Designing a minibinder against a Devosia DUF6894 protein

How does a small protein grip a surface that combines an exposed strand edge, hydrophobic side chains and many acidic groups? This site on the DUF6894 domain-containing protein from Devosia poses that problem: covering greasy surface is favorable, but polar groups that lose their water need new partners.

Target sequence: MPTYYFNVRQVNGTTTNETYAAEFADDEAARQEAGVAIAEMGRDTASLVGAMEFEVVVTTMNGHEIARRWARFVADDYR

Starting binder, 82 residues: VSEEAARRIANQRLKVIVRDEGGRVLLEVELIGSMTDAERLRRVRRVLDRDVPPEDRDDVWTRAKRVVPYNRRALERQLRRQ

Computed backbone of the complex, before any changes:
């Protein structure tokens, strides 16, 4: 099964860039995983106040970008 | 899920990579699909202490920890589909 790289960029005042790799049957499976992953990132930060942006870029071992997902989550508390 | 698919996923070689803003690799760790989160974090910590300068270790550790769960969850989703 081919290896795909998931580059995660997170922005909340500062920008971070982390990558994880995993094997999937084909490009479509990797694209679908990126969509699920970015939704989970939003879920995992839902209790934080403020704005959080995530970008997940999926590339092949040859560096070909096959998918890009972007999401922005905003939470405001009032006192 | 079949035993063959589960074995294939458990034996996957995986990576966690942290880069600076210019794209230079600060940390690269190879993991195995069968590792628990605790085993993954211990492996990441060991490589971080070896390869990352002390002044950067806390930041790189925090960033690496963010993606370890997503790496494992990706494998769990594959296992459930197989």
């Amino acid at each position: 099964m081919p290896t795909y790289y998931f580059n995660v960029r997170q922005v909340n005042g500062t920008t971070t860039n982390e990558t994880y790799a995993a094997e999937f049957a084909d490009d479509e499976a990797a694209r679908q995983e990126a969509g699920v992953a970015i939704a989970e990132m939003g879920r995992d930060t839902a209790s934080l106040v403020g704005a959080m942006e995530f970008e997940v870029v999926v590339t092949t071992m040859n560096g070909h970008e096959i998918a890009r997902r972007w999401a922005r989550f905003v939470a405001d508390d009032y006192r | 899920v079949s035993e063959e698919a589960a074995r294939r996923i458990a034996n996957q070689r995986l990576k966690v990579i942290v880069r600076d803003e210019g794209g230079r690799v600060l940390l690269e760790v190879e993991l195995i699909g069968s590792m628990t989160d605790a085993e993954r974090l211990r492996r990441v910590r060991r490589v971080l202490d070896r390869d990352v300068p002390p002044e950067d270790r806390d930041d790189v550790w925090t960033r690496a920890k963010r993606v370890v769960p997503y790496n494992r969850r990706a494998l769990e989703r594959q296992l459930r589909r197989q």

The binder lays its first strand along the target's strand edge and rests its third helix alongside. All structures and binding effects described here are predicted by computation, and none is measured at the bench. Each variant is made from and compared with the reference, the best design so far. Target residues are always marked as such, and all others belong to the binder.

1. Q: What happens with leucine in place of Ile17, arginine in place of Tyr70 and tryptophan in place of Asn71? Ile17 touches target Tyr5 and Thr19. Tyr70 contacts target Tyr20, Glu40, Met41 and Asp44, while Asn71 meets target Tyr20 and Ala21.

A: The variant is predicted to weaken binding greatly, and no reliable bound arrangement emerges. Added charge and bulk around target Tyr20 may be responsible, but the mutations cannot be judged separately.

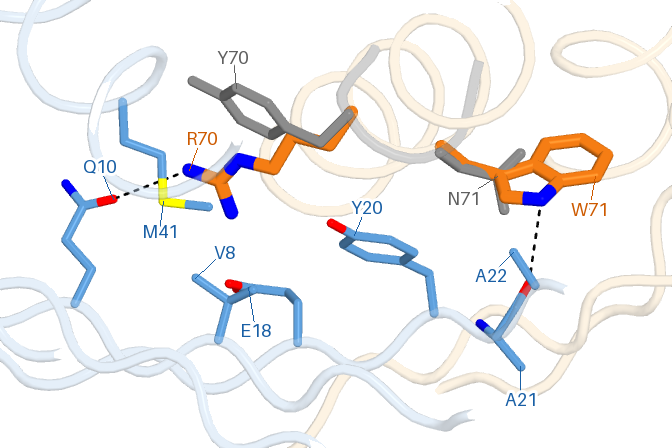
Arginine in place of Tyr70 and tryptophan in place of Asn71 near target Tyr20 and Met41, with old side chains gray, new ones orange and target residues blue. In every panel, a dashed line is a polar contact in that particular model; some don't hold up in repeat predictions, and the text doesn't count them.

2. Q: What about methionine in place of Leu14, serine in place of Arg66 and histidine in place of Val67? Leu14 rests on target Ala22, Arg66 hydrogen-bonds to target Thr16, and Val67 lies against target Glu18 and Tyr20.

A: Predicted binding weakens sharply. The binder's placement is uncertain, so no particular contact explains the loss.

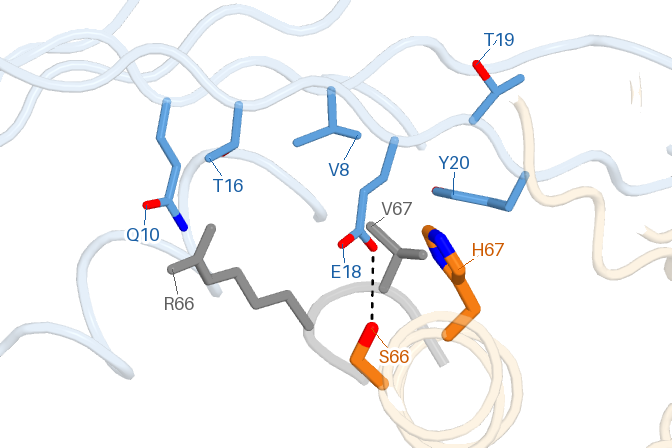
Histidine in place of Val67 and serine in place of Arg66, near target Thr16, Glu18 and Tyr20.

3. Q: How does the binder fare with arginine in place of Gln12 and glutamine in place of Arg77? Gln12, in a loop, hydrogen-bonds to the backbone of target Glu23. Arg77, on the third helix, forms salt bridges with target Glu33 and Glu40.

A: The pair is predicted to weaken binding severely, leaving no dependable model of the complex. Neutral glutamine cannot form those salt bridges, which probably contributes.

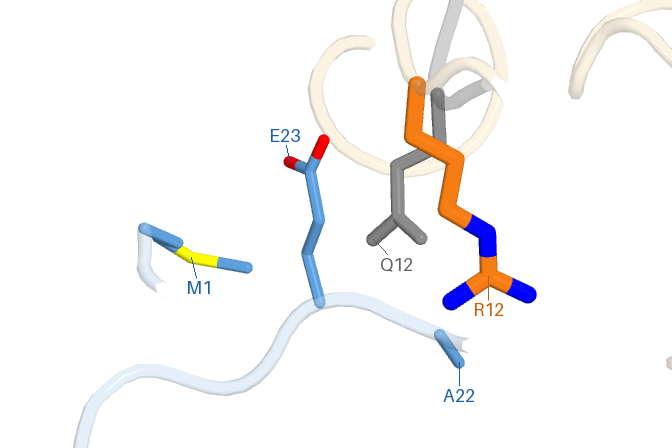
Arginine in place of Gln12, overlaid on the reference pose near target Met1, Ala22 and Glu23.

4. Q: What follows from glycine in place of Leu14, alanine in place of Arg63 and serine in place of Asn71? Leu14 and Asn71 touch target Ala22 and Tyr20, respectively. Arg63 pairs with target Glu18 and hydrogen-bonds to the backbone of target Asn17.

A: Much weaker binding is expected, with no clear docking position. All three side chains shrink, plausibly removing too much packing and polar contact.

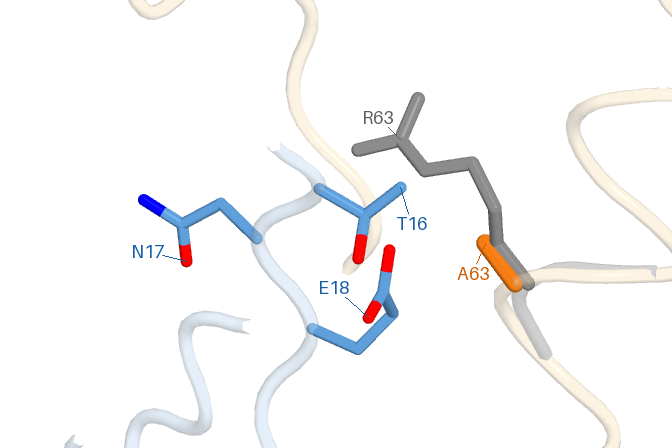
Alanine in place of Arg63, overlaid on the reference pose near target Thr16, Asn17 and Glu18.

5. Q: What does lysine in place of Arg8 do alongside arginine in place of Gln12? Arg8, on the first helix, leans on target Met1, and Gln12 contacts target Glu23.

A: This is predicted to weaken binding. Lys8 makes no lasting contact, and Arg12 touches target Met1 and Glu23 without glutamine's hydrogen bond to the backbone. The new packing apparently fails to repay those losses.

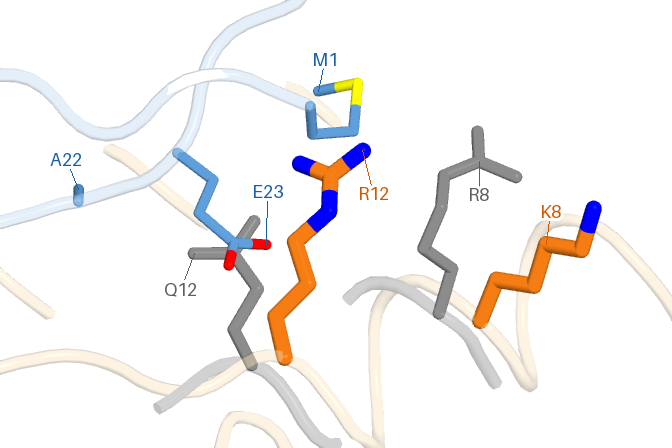
Arginine in place of Gln12 and lysine in place of Arg8, near target Met1 and Glu23.

6. Q: What comes of alanine in place of Val67 and tryptophan in place of Tyr70? Both old residues touch target Tyr20, and Tyr70 also hydrogen-bonds to target Asp44.

A: The variant is predicted to strengthen binding and becomes the reference. Trp70 gives up the hydrogen bond but spreads over target Val8, Glu18, Tyr20 and Met41, while Ala67 only grazes target Glu18. The larger ring probably covers this mostly hydrophobic patch better, and alanine may make room, though neither mutation is tested alone.

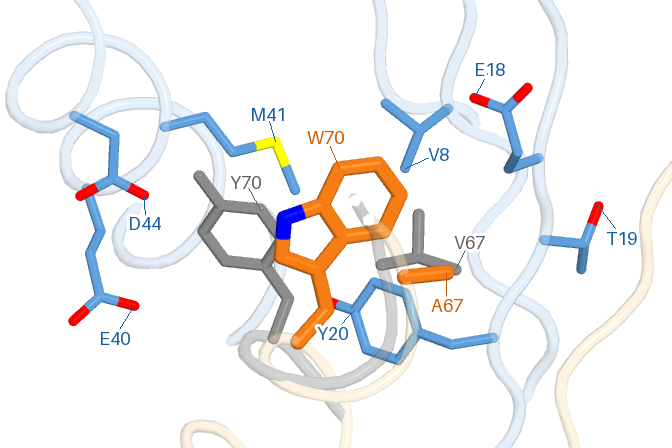
Tryptophan in place of Tyr70 and alanine in place of Val67, near target Val8, Tyr20 and Met41.

7. Q: What about tyrosine in place of Arg19, a strand residue that now just brushes target Asn7, Asn17 and Thr19?

A: Computed binding weakens greatly. Yet Tyr19 lies against target Asn17 and Thr19 and makes a backbone hydrogen bond with the former. Elsewhere, Gln12 loses contact with target Ala22, and Trp70 with target Glu18. These changes do not readily explain so large a drop.

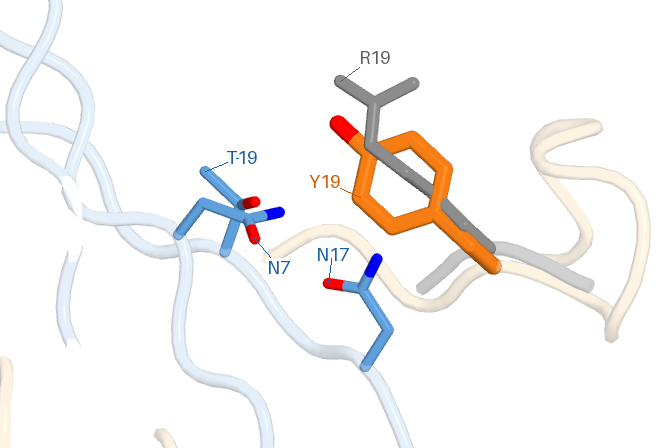
Tyrosine in place of Arg19, beside target Asn7, Asn17 and Thr19.

8. Q: How does threonine in place of Ala74 fare? This third-helix alanine scarcely reaches target Tyr20, Phe24 and Glu33.

A: It is predicted to weaken binding, although Thr74 meets target Phe24 and hydrogen-bonds to target Glu33. Trp70 again leaves target Glu18, but the contacts give no clear cause.

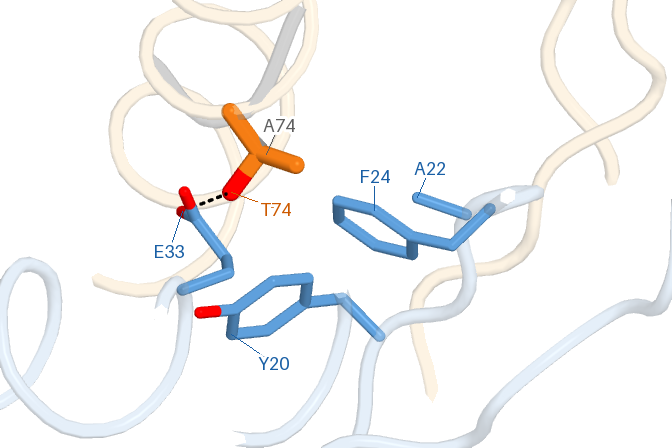
Threonine in place of Ala74, near target Tyr20, Phe24 and Glu33.

9. Q: What happens with phenylalanine in place of Arg8, leucine in place of Lys15 and asparagine in place of Val18? Arg8 touches target Met1, Lys15 pairs its backbone with target Ala21, and Val18 skims target Asn17 and Glu18.

A: Predicted binding is far weaker, and the binder has no trustworthy position. Asparagine suits strands less well than valine, which is one possible cause.

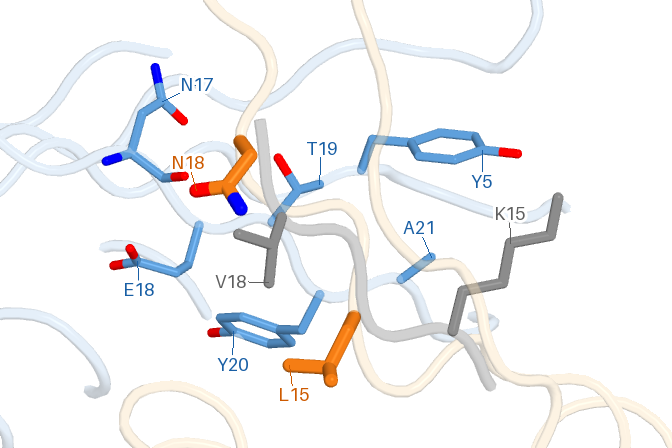
Leucine in place of Lys15 and asparagine in place of Val18, overlaid on the reference pose near target Glu18 and Ala21.

10. Q: What is the effect of leucine in place of Asn71, which sits against target Tyr20?

A: The mutation is predicted to strengthen binding and joins the reference. Leu71 touches the same ring. Asn71 no longer hydrogen-bonds to target Ala21 after variant 6, so a nonpolar side chain probably costs less to bury. Trp70 loses target Glu18 here too, suggesting that this contact is dispensable.

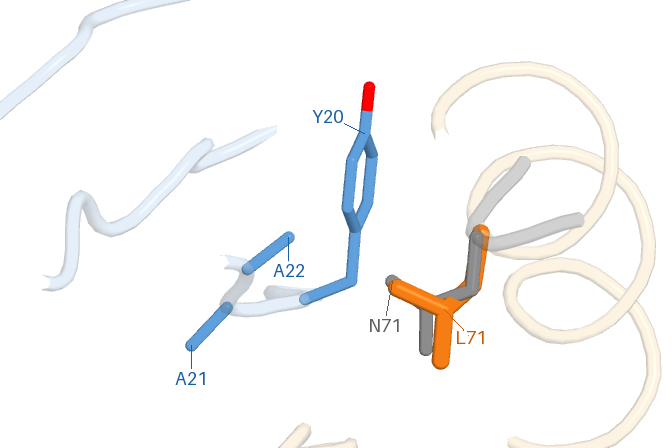
Leucine in place of Asn71, beside target Tyr20, Ala21 and Ala22.

11. Q: What about methionine in place of Val18, glutamine in place of Arg19 and isoleucine in place of Arg63? Val18 and Arg19 hardly reach the target, whereas Arg63 bonds to target Asn17 and Glu18.

A: Together they are predicted to weaken binding greatly, and no convincing complex emerges. Isoleucine can supply neither arginine's salt bridge nor its hydrogen bond, a likely part of the cost.

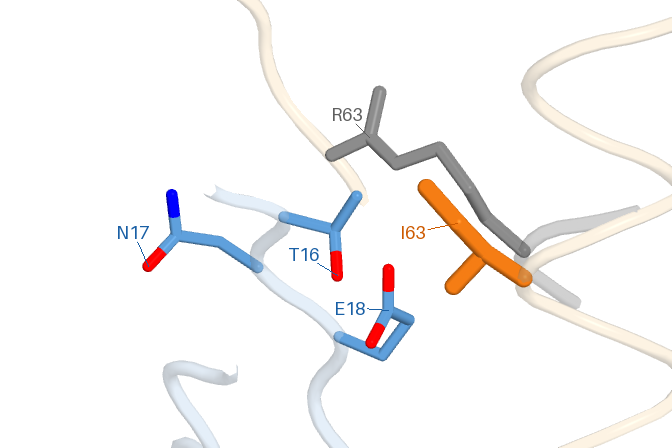
Isoleucine in place of Arg63, overlaid on the reference pose near target Thr16, Asn17 and Glu18.

12. Q: What follows from tryptophan in place of Arg8, methionine in place of Leu14 and lysine in place of Arg77? Arg8 touches target Met1, Leu14 touches target Ala22, and Arg77 bridges target Glu33 and Glu40.

A: Modelled binding weakens steeply, and the docking is unresolved. Lysine keeps the charge but may span two acids less well than arginine, though either other mutation could be responsible.

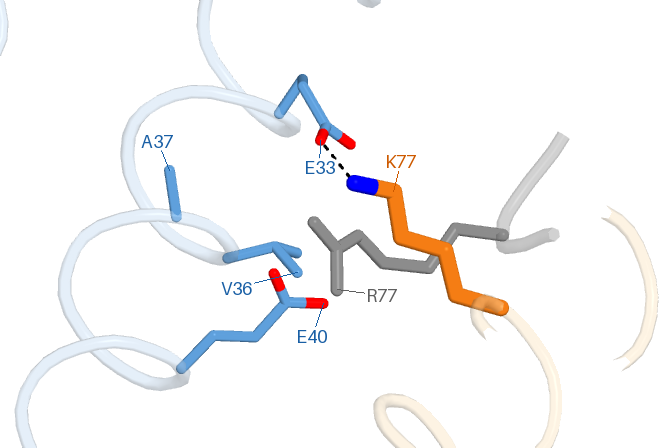
Lysine in place of Arg77, near target Glu33, Val36 and Glu40.

13. Q: How do histidine in place of Arg63 and glutamate in place of Arg73 fare? The arginines form salt bridges with target Glu18 and Asp44, respectively.

A: They are predicted to weaken binding drastically, leaving the binder's position in doubt. Removing two positive charges and adding a negative one probably suits this acidic surface poorly.

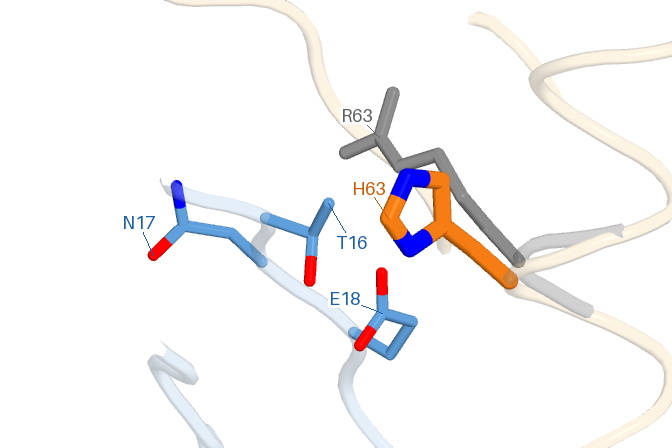
Histidine in place of Arg63, overlaid on the reference pose near target Thr16, Asn17 and Glu18.

14. Q: What comes of tyrosine in place of Arg19, lysine in place of Pro69 and threonine in place of Ala74? Arg19 grazes target Asn17 and Thr19, Pro69 has no persistent target contact, and Ala74 brushes target Tyr20 and Glu33.

A: The variant is predicted to strengthen binding greatly, and all three mutations enter the reference. Tyr19 pairs its backbone with target Asn17, lies along target Glu18 and hydrogen-bonds to target Thr19. Lys69 forms a salt bridge with target Asp44, and Thr74 meets target Phe24 and hydrogen-bonds to target Glu33. Replacing proline may also steady the third helix. Tyr19 and Thr74 each weaken predicted binding when tried singly, before Leu71 is present, so context may matter, and no one mutation can take the credit.

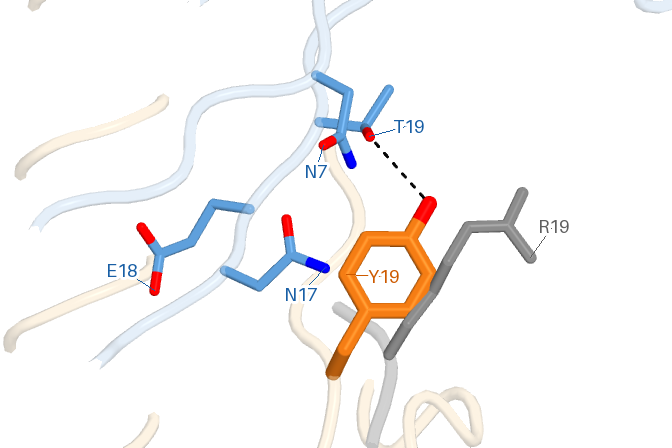
Tyrosine in place of Arg19, beside target Asn17, Glu18 and Thr19.

15. Q: What happens with methionine in place of Tyr19 and tryptophan in place of Arg63? Tyr19 covers target Asn17 through Thr19, and Arg63 pairs with target Glu18.

A: Far weaker binding is predicted. Met19 keeps the backbone pairing but touches only target Asn17. Trp63 contacts target Thr14, Thr16 and Glu18 without a salt bridge. Lost charge pairing and reduced strand coverage may both contribute.

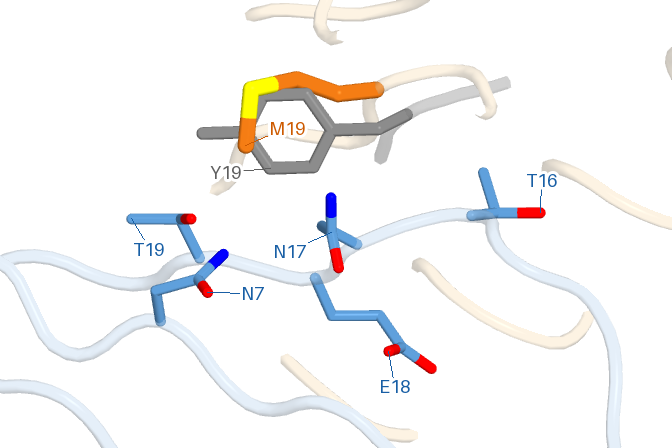
Methionine in place of Tyr19, beside target Asn17, Glu18 and Thr19.

16. Q: What does tryptophan in place of Arg66 do? The arginine now hydrogen-bonds to target Gln10 and Thr16 and forms a salt bridge with target Glu18.

A: It is predicted to weaken binding. Trp66 settles against target Val8, Gln10, Met41 and Phe54, while Trp70 trades target Val8 for target Ala37 and Glu40. The rings may compete for one patch, and the added packing seems not to replace arginine's polar bonds.

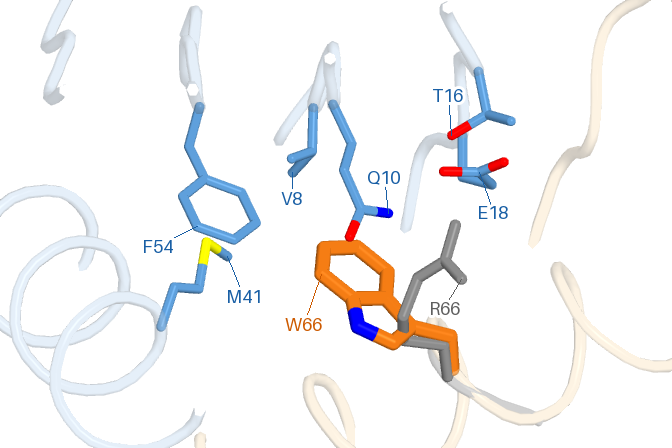
Tryptophan in place of Arg66, near target Val8, Gln10, Met41 and Phe54.

17. Q: What about phenylalanine in place of Trp70 and lysine in place of Arg73? Trp70 covers target Val8, Tyr20 and Met41. Arg73 pairs with target Asp44, close to the like charge of target Arg43.

A: Predicted binding weakens. Phe70 touches the same three residues, Lys73 pairs with target Glu40 instead, and Tyr19 loses its backbone bond to target Asn17. The smaller ring may bury less surface, but the shifted salt bridge could matter too.

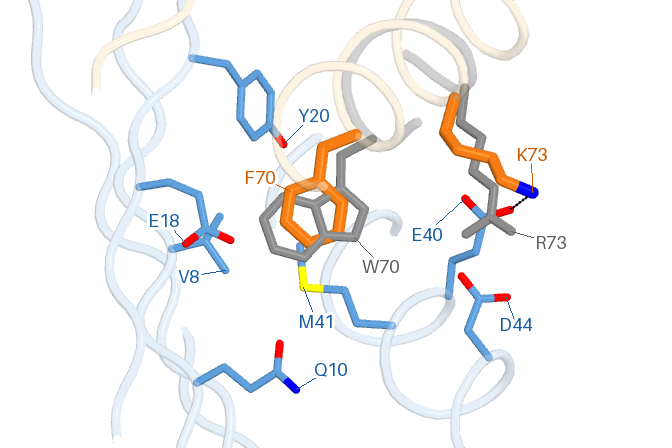
Phenylalanine in place of Trp70 and lysine in place of Arg73, near target Tyr20, Glu40, Met41 and Asp44.

The best design overall is variant 14, which carries Tyr19, Ala67, Lys69, Trp70, Leu71 and Thr74 and is predicted to bind far more strongly than the start.

Final sequence: VSEEAARRIANQRLKVIVYDEGGRVLLEVELIGSMTDAERLRRVRRVLDRDVPPEDRDDVWTRAKRAVKWLRRTLERQLRRQ

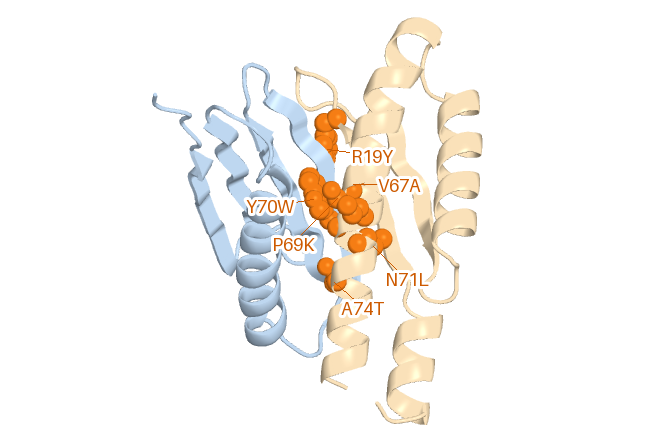
The whole final complex, with the target pale blue, the binder pale orange and side chains that differ from the start as orange spheres.

What does this target want from a binder? The predictions favor a strand whose backbone at positions 15, 17 and 19 pairs with target Ala21, Thr19 and Asn17, with Gln12 bonding to target Glu23 nearby. Over target Val8, Tyr20 and Met41, they favor a large aromatic at 70 together with a small residue at 67, and a nonpolar side chain at 71. Around that patch they favor positive charges: Arg63 and Arg66 for target Glu18, Lys69 and Arg73 for target Asp44, and Arg77 for target Glu33 and Glu40. Tyr19 and Thr74 are favored only as a set with Lys69, in a binder that already has Leu71.

The predictions argue against replacing the arginines that face these acids, whether with bulky hydrophobic groups, glutamate or even lysine, although only Arg66 is tested alone. They also caution against judging a mutation by its new contacts, since several variants gain some and are still expected to bind more weakly.